The target was Type II secretion system protein N from Rhodanobacter sp. 115.

Target sequence: MGARVQGIWPMQLDADAQWQNVSVDENGRRVTLGNFHLHAQGNGGVIQLELGDDGTGPLQAAGHASLSPLSWRYTLVLKPRTNDPALRQWLAGFGKLAPDGSLQLHGSGGLARLTSRMEQ

Starting nanobody, numbered sequentially along the chain: QVQLQESGGGLVQAGGSLRLSCAASERIFSRYNMGWFRQGPGKEREFAAAIKRRFGFTYYADSVKGRFTISRDNDKNTVYLQMNSLKPDDTAVYYCAAIDFLSPGLFDDEDDYDYWGQGTQVTVSS

Here is the predicted structure of the unmutated complex.
Amino acid sequence: MGARVQGIWPMQLDADAQWQNVSVDENGRRVTLGNFHLHAQGNGGVIQLELGDDGTGPLQAAGHASLSPLSWRYTLVLKPRTNDPALRQWLAGFGKLAPDGSLQLHGSGGLARLTSRMEQ
Amino acid sequence: QVQLQESGGGLVQAGGSLRLSCAASERIFSRYNMGWFRQGPGKEREFAAAIKRRFGFTYYADSVKGRFTISRDNDKNTVYLQMNSLKPDDTAVYYCAAIDFLSPGLFDDEDDYDYWGQGTQVTVSS
Repeated sequence: MGARVQGIWPMQLDADAQWQNVSVDENGRRVTLGNFHLHAQGNGGVIQLELGDDGTGPLQAAGHASLSPLSWRYTLVLKPRTNDPALRQWLAGFGKLAPDGSLQLHGSGGLARLTSRMEQ
Repeated sequence: QVQLQESGGGLVQAGGSLRLSCAASERIFSRYNMGWFRQGPGKEREFAAAIKRRFGFTYYADSVKGRFTISRDNDKNTVYLQMNSLKPDDTAVYYCAAIDFLSPGLFDDEDDYDYWGQGTQVTVSS
């Protein structure tokens, strides 16, 4: 058995995805981001996602997410390896860059988001 | 408490090669990404290389890229650092370190690493 599912939700999962030569458009200019991989590991109804770059491209990436039927949460850190102004401009569109040029993003939703607000 | 144990340090002439090993517990290899840091005489400890527990992707400091190769052997729970074309500036104590795969940080920040070995001395003579 490769995967087990209860209802529409996978109770066990081990899957990989990859993207190569990812690029985006920034004001008519193509900006290369590089190569990325995703690993999804699910057990007991919680899916853990790990995202990263492969170490070779212009953008460093490290991300983690937890998914369940009722909630989701993620963190993501992005940092250029190069001094390409277009890459920095593209990143700045998502939030304020730290002094070292990195961008940190996070989010959550579902019932976990409500619980987090109550704890603050 | 599980520890990391480095070995393979020593004295080598410039231009030579050396391979460091870091033995870890199975628990560390199942959950942690592994890295190598180094601290030269009178310098701050700096990142050298890291390898992910899954996919085997590798990351290098610019100062060692092309000369050092990090690898892992999951059957032996061991990470290796193959150091070629060694220079006197590579003289340092080399530390193995482990970072939780769920850590949100990048690999080059030593403050994100949970476990550290005792270090092994590498000396490169001119």

All structures and binding outcomes here came from computed models of the complex, and none was measured.

The first step changed the binder's Arg54 to Leu. This CDR2 arginine formed salt bridges with the target's Asp14 and Asp16 and hydrogen-bonded to its His39. The prediction was a loss in affinity, and the swap was dropped. The variant could not be placed reliably on the target, probably because leucine offered the aspartates no opposite charge.

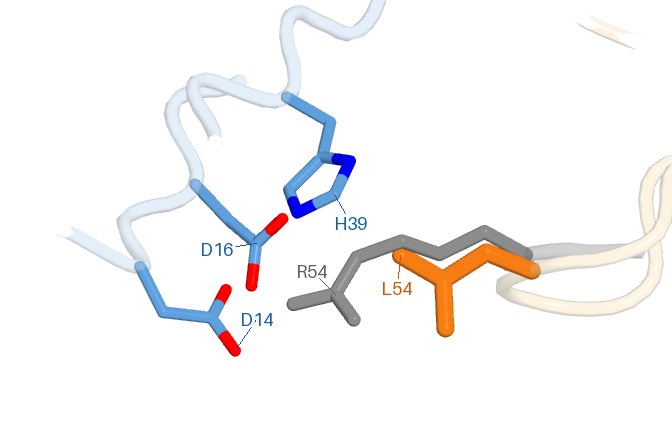
Arg54 to Leu, overlaid on the earlier pose near target Asp14, Asp16 and His39, with the old side chain gray, the new one orange and target residues blue. Dashes in these pictures mark polar contacts in a single prediction; some don't hold up in repeat predictions, and the text doesn't count them.

The next step changed Asp108 to Glu in CDR3, where the aspartate only grazed the target's Lys79. Predicted binding improved, and this became the best design so far. Glu108 formed a salt bridge with Lys79, suggesting that one extra methylene brought the charge within reach. Elsewhere, binder Lys52 gained a hydrogen bond to target His37, while Arg54 lost its bond to His39.

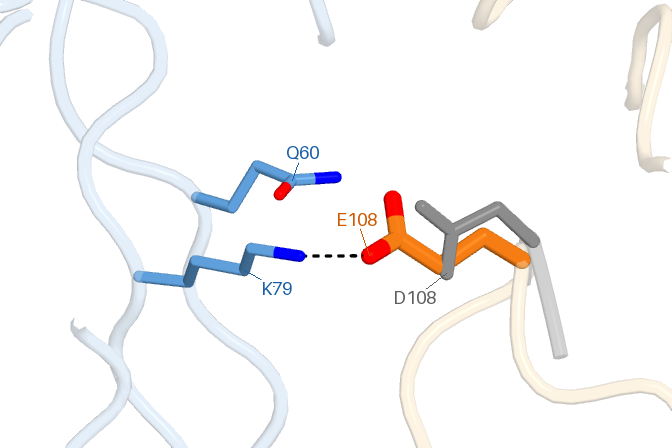
Asp108 to Glu, with target Gln60 and Lys79.

Then came Phe101 to Tyr, at a CDR3 position that rested against the target's Glu50. Carrying this swap, the binder was expected to outperform the best design so far, and the tyrosine was kept. It lay against Glu50 just as phenylalanine had. A hydroxyl may suit these polar surroundings, but no new contact explained the gain.

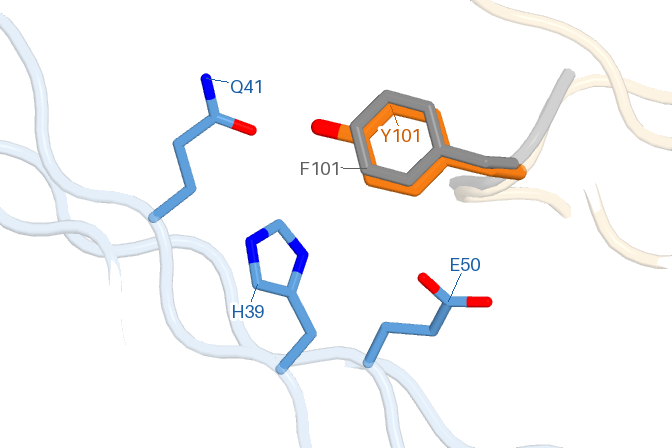
Phe101 to Tyr, with target His39, Gln41 and Glu50.

The following step changed that Tyr101 to Met, replacing the ring beside target Glu50 with a flexible chain. The models had the target held about equally tightly, so tyrosine stayed. Methionine hardly reached Glu50, which suggested that close packing there was dispensable.

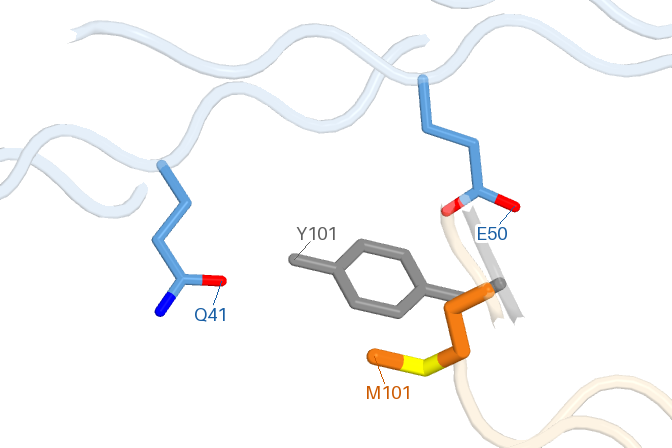
Tyr101 to Met, with target Gln41 and Glu50.

Next was Arg54 to His, at the binder residue paired with target Asp14 and Asp16. This was probably a worse binder, by the prediction, and was set aside. Histidine still lay against target His39, and binder Phe55 gained contact with His37, but the salt bridges vanished. Being shorter and mostly uncharged, histidine presumably could not serve the acidic patch.

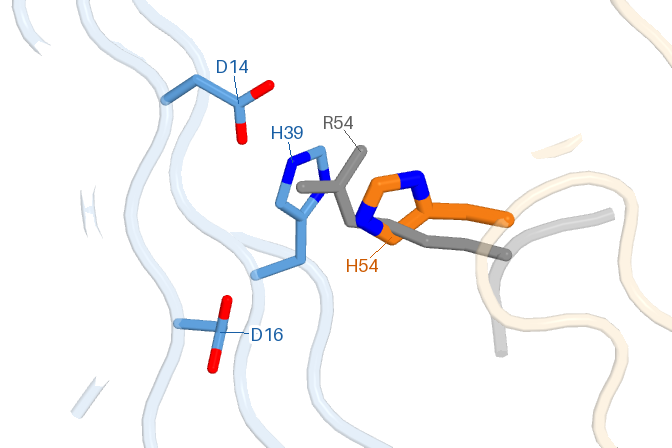
Arg54 to His, with target Asp14, Asp16 and His39.

One step combined Phe57 to Tyr in CDR2 with Glu108 to Gln. The phenylalanine lay against the target's His37 and Asp54, while the glutamate hydrogen-bonded to its Gln60 and paired with its Lys79. Computed affinity fell, and neither swap was retained. Tyr57 kept the ring contacts and added a hydrogen bond to target Gln18. Gln108 still bonded to Gln60 but lost Lys79. The missing salt bridge was a plausible cause, although the swaps were not separated.

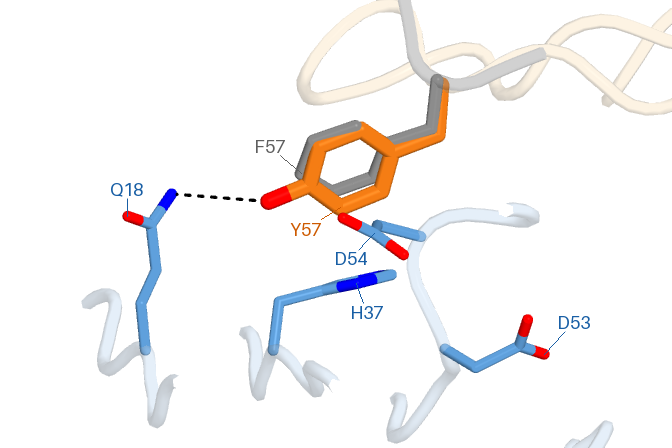
Phe57 to Tyr, with target Gln18, His37, Asp53 and Asp54.

Another step paired Arg53 to Leu with Tyr101 to Val. In the best design so far, the CDR2 arginine only brushed target His39 and Gln41, and the tyrosine rested on Glu50. Predicted binding was essentially unchanged, and the pair was not adopted. Leu53 found no lasting contact, Val101 made a backbone hydrogen bond to target His64, and binder Phe55 settled against His37 and His39. Neither original side chain seemed essential, though gains may have offset losses.

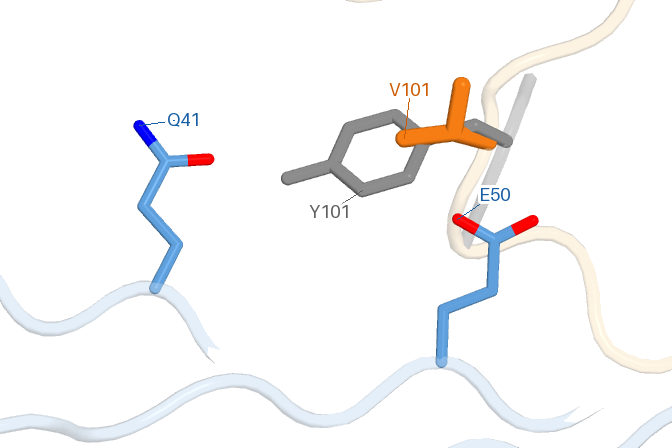
Tyr101 to Val, with target Gln41 and Glu50.

Tyr101 to Asp and Pro104 to Asp followed together. The tyrosine lay on target Glu50, and the CDR3 proline lightly touched target Ala62, Thr75 and Val77. The variant was expected to bind far more weakly and was discarded. No dependable model of the complex emerged. Repulsion from Glu50, or a charge against the largely nonpolar patch facing position 104, could each have contributed.

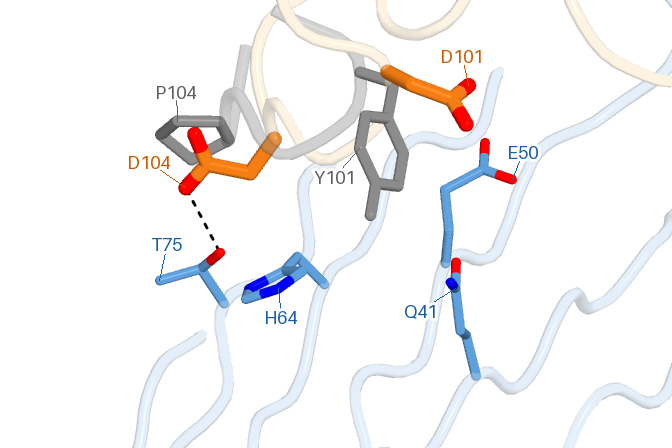
Pro104 to Asp and Tyr101 to Asp, with target Gln41, Glu50, His64 and Thr75.

The next step made a single swap, Pro104 to Tyr, where the proline skimmed target Ala62, Thr75 and Val77. The models indicated a weaker hold on the target, so proline remained. Tyrosine did press against Thr75 and Val77, but more contact need not mean a better fit. Its bulk, or the loss of proline's backbone constraint, may have disturbed the loop.

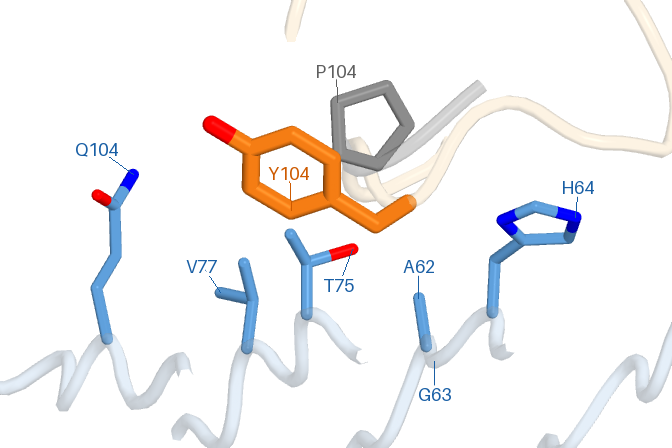
Pro104 to Tyr, with target Ala62, Gly63, His64, Thr75, Val77 and Gln104.

Arg54 to Asn was then combined with Tyr59 to Phe, both in CDR2. The arginine bridged to target Asp14 and Asp16. The tyrosine lay along the target's Asp53, Asp54 and Gly55 and hydrogen-bonded to the backbone of Asp53. The prediction was a much worse binder, and both swaps were dropped. The variant had no trustworthy placement. It lacked both a positive charge and a bonding hydroxyl, and their shares of the loss could not be separated.

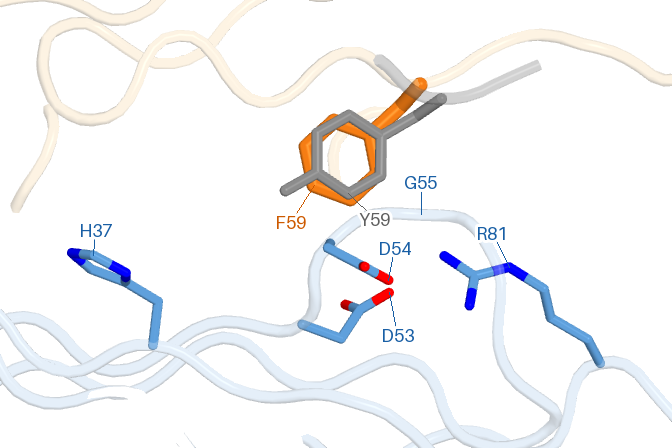
Tyr59 to Phe, with target His37, Asp53, Asp54, Gly55 and Arg81.

The following step changed Phe55 to Trp in CDR2 and Gly105 to Glu in CDR3. The phenylalanine rested on target Asp16, and the glycine made only glancing contact with Ala62. Modelled affinity rose, giving a new best design so far. Trp55 hydrogen-bonded to Asp16 and spread over target His37, Leu38, His39 and Glu50, whereas Glu105 remained peripheral. Binder Pro104 gained contact with Gly63, and Lys52 drew away from His37. The indole, with its broad face and NH donor, was the likelier contributor, though it was not tested alone.

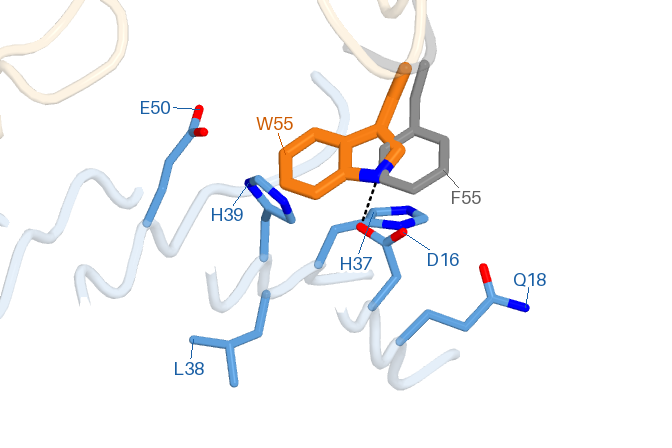
Phe55 to Trp, with target Asp16, Gln18, His37, Leu38, His39 and Glu50.

Next came Arg54 to Gln with Pro104 to Leu. The arginine paired with target Asp14 and Asp16, and the proline now sat against target Gly63 and Thr75. Predicted binding was severely impaired, and the variant was rejected. The models could not settle on a binding position. This fitted the earlier replacements of either residue, without showing which mattered more.

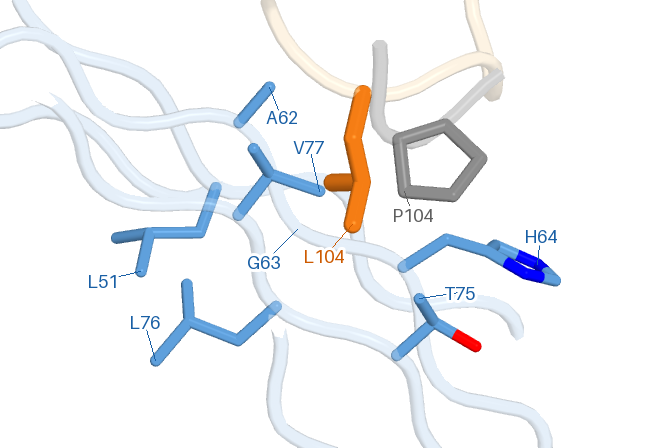
Pro104 to Leu, overlaid on the earlier pose, with target Leu51, Ala62, Gly63, His64, Thr75, Leu76 and Val77.

A further step changed Pro104 to Trp, at the same contact with target Gly63 and Thr75. This binder was expected to fall far behind the best design so far and was not kept. Tryptophan reached the target's Thr75, Val77 and Gln104 but left Gly63. As with tyrosine, a large ring seemed a poor substitute for a compact residue that stiffened the loop.

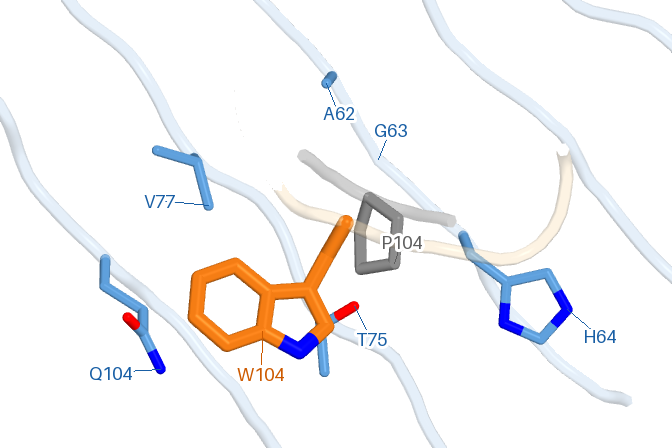
Pro104 to Trp, with target Ala62, Gly63, His64, Thr75, Val77 and Gln104.

Phe57 to Val was then tried with Tyr101 to Phe. The old residues lay against target His37 and Asp54, and against target Glu50, respectively. The computed hold on the target weakened, and the pair was dropped. Val57 touched only Asp54, Phe101 touched Glu50 and His64, and the binder shifted. Its Arg53 paired with Glu50, but Arg54 lost its salt bridges and Trp55 its hydrogen bond to Asp16. The ring at 57 may have helped position CDR2, though the swap at 101 also undid an earlier predicted gain.

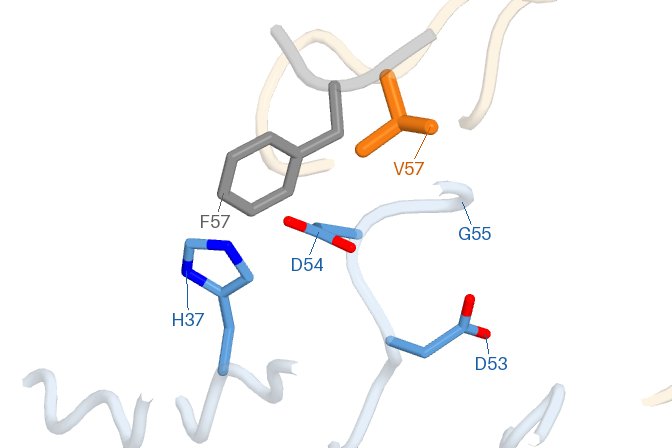
Phe57 to Val, with target His37, Asp53, Asp54 and Gly55.

The next step combined Lys52 to Arg with Phe57 to Tyr. The CDR2 lysine was only loosely near target Glu50, Gly52 and Asp53, and the phenylalanine rested on target His37 and Asp54. The prediction was a far better binder, which became the best design so far. Arg52 formed a salt bridge with Glu50, and Tyr57 added hydrogen bonds to Gln18 and His37 while keeping its ring contacts. Binder Arg54 and Trp55 also gained hydrogen bonds, to His39 and His37 respectively. The swaps probably strengthened a shared polar network, so neither earned sole credit. Tyr57 had appeared earlier in a losing pair, a reminder that one swap can mask another.

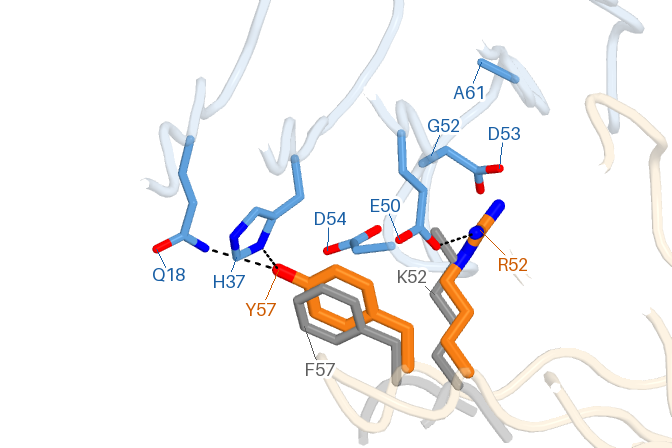
Phe57 to Tyr and Lys52 to Arg, with target Gln18, His37, Glu50, Gly52, Asp53, Asp54 and Ala61.

Tyr101 to Phe was next paired with Leu106 to Lys. The tyrosine lay on target Glu50, and the CDR3 leucine nestled among target Gln60, Ala61, Val77 and Lys79. Predicted affinity dropped steeply, and neither swap was kept. Phe101 still touched Glu50. Lys106 left Gln60 and Ala61 and bonded to the target's Asp100 and Ser102. Binder Arg54 switched from Asp14 and Asp16 to Glu50, and binder Leu102 lost target Gln48. The new polar contacts apparently did not repay this rearrangement.

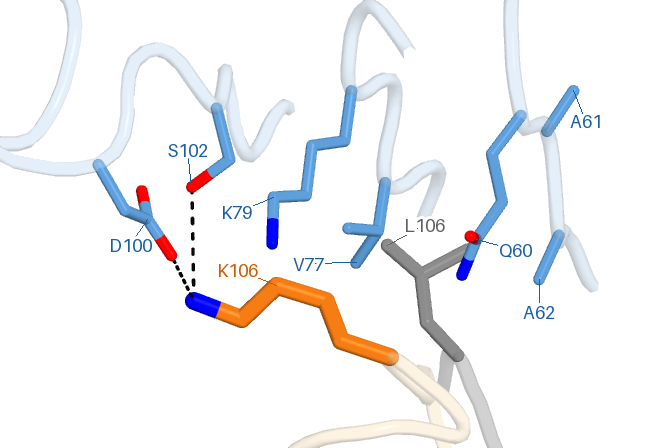
Leu106 to Lys, with target Gln60, Ala61, Ala62, Val77, Lys79, Asp100 and Ser102.

Another step made Leu106 to Lys alone, at the same site among target Gln60, Ala61, Val77 and Lys79. Modelled binding was badly impaired, so leucine stayed. The lysine kept only Val77 from that site and paired with target Asp100, while binder Arg54 again abandoned its aspartates. This swap was therefore sufficient for a large predicted loss, probably because a positive charge fitted poorly on a nonpolar patch beside Lys79.

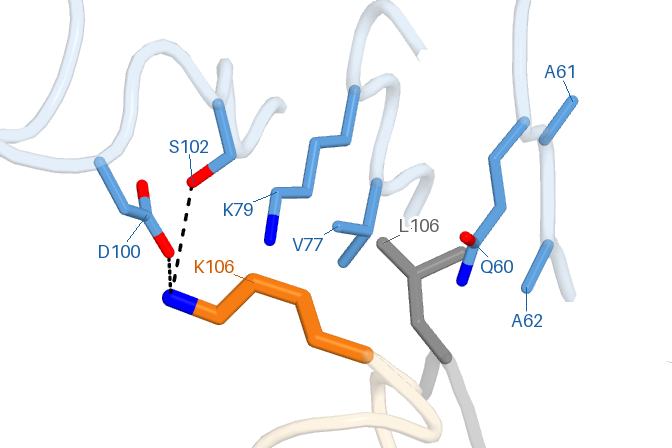
Leu106 to Lys, with target Gln60, Ala61, Ala62, Val77, Lys79, Asp100 and Ser102.

The best design overall carried Lys52 to Arg, Phe55 to Trp, Phe57 to Tyr, Phe101 to Tyr, Gly105 to Glu and Asp108 to Glu. It was predicted to bind far better than the starting nanobody, with a confidently modelled interface.

Final sequence: QVQLQESGGGLVQAGGSLRLSCAASERIFSRYNMGWFRQGPGKEREFAAAIRRRWGYTYYADSVKGRFTISRDNDKNTVYLQMNSLKPDDTAVYYCAAIDYLSPELFEDEDDYDYWGQGTQVTVSS

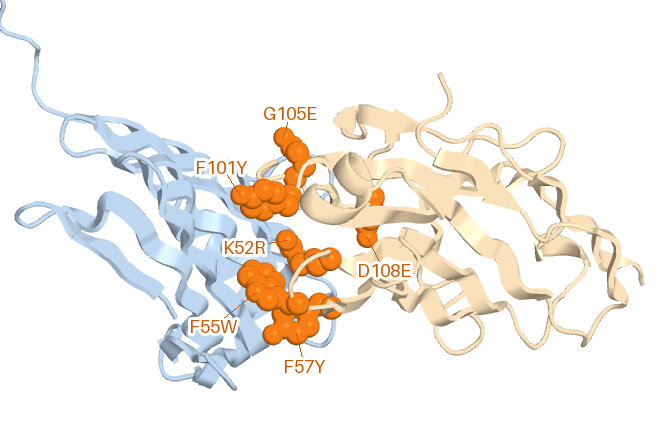
The whole final complex, with the target pale blue, the binder pale orange and side chains that differ from the start as orange spheres.

Taken together, the predictions favored a CDR2 that met the target's acidic strand residues with arginines: Arg54 for Asp14 and Asp16, and Arg52 for Glu50. They also favored aromatic residues able to hydrogen-bond, with Trp55 and Tyr57 around target His37, and Tyr59 along the target loop following Asp53.

In CDR3, the models preferred compact Pro104 over target Gly63 and Thr75, hydrophobic Leu106 against Ala61 and Val77, and a glutamate at 108 long enough to reach Lys79. Binder Leu102 touched Gln48 and His64 but was never varied. Position 101 tolerated several uncharged side chains, although tyrosine outperformed phenylalanine. The changes to avoid, on these predictions, were replacing Arg54, putting a large ring at 104 and putting a positive charge at 106, even when the new side chain made contacts of its own.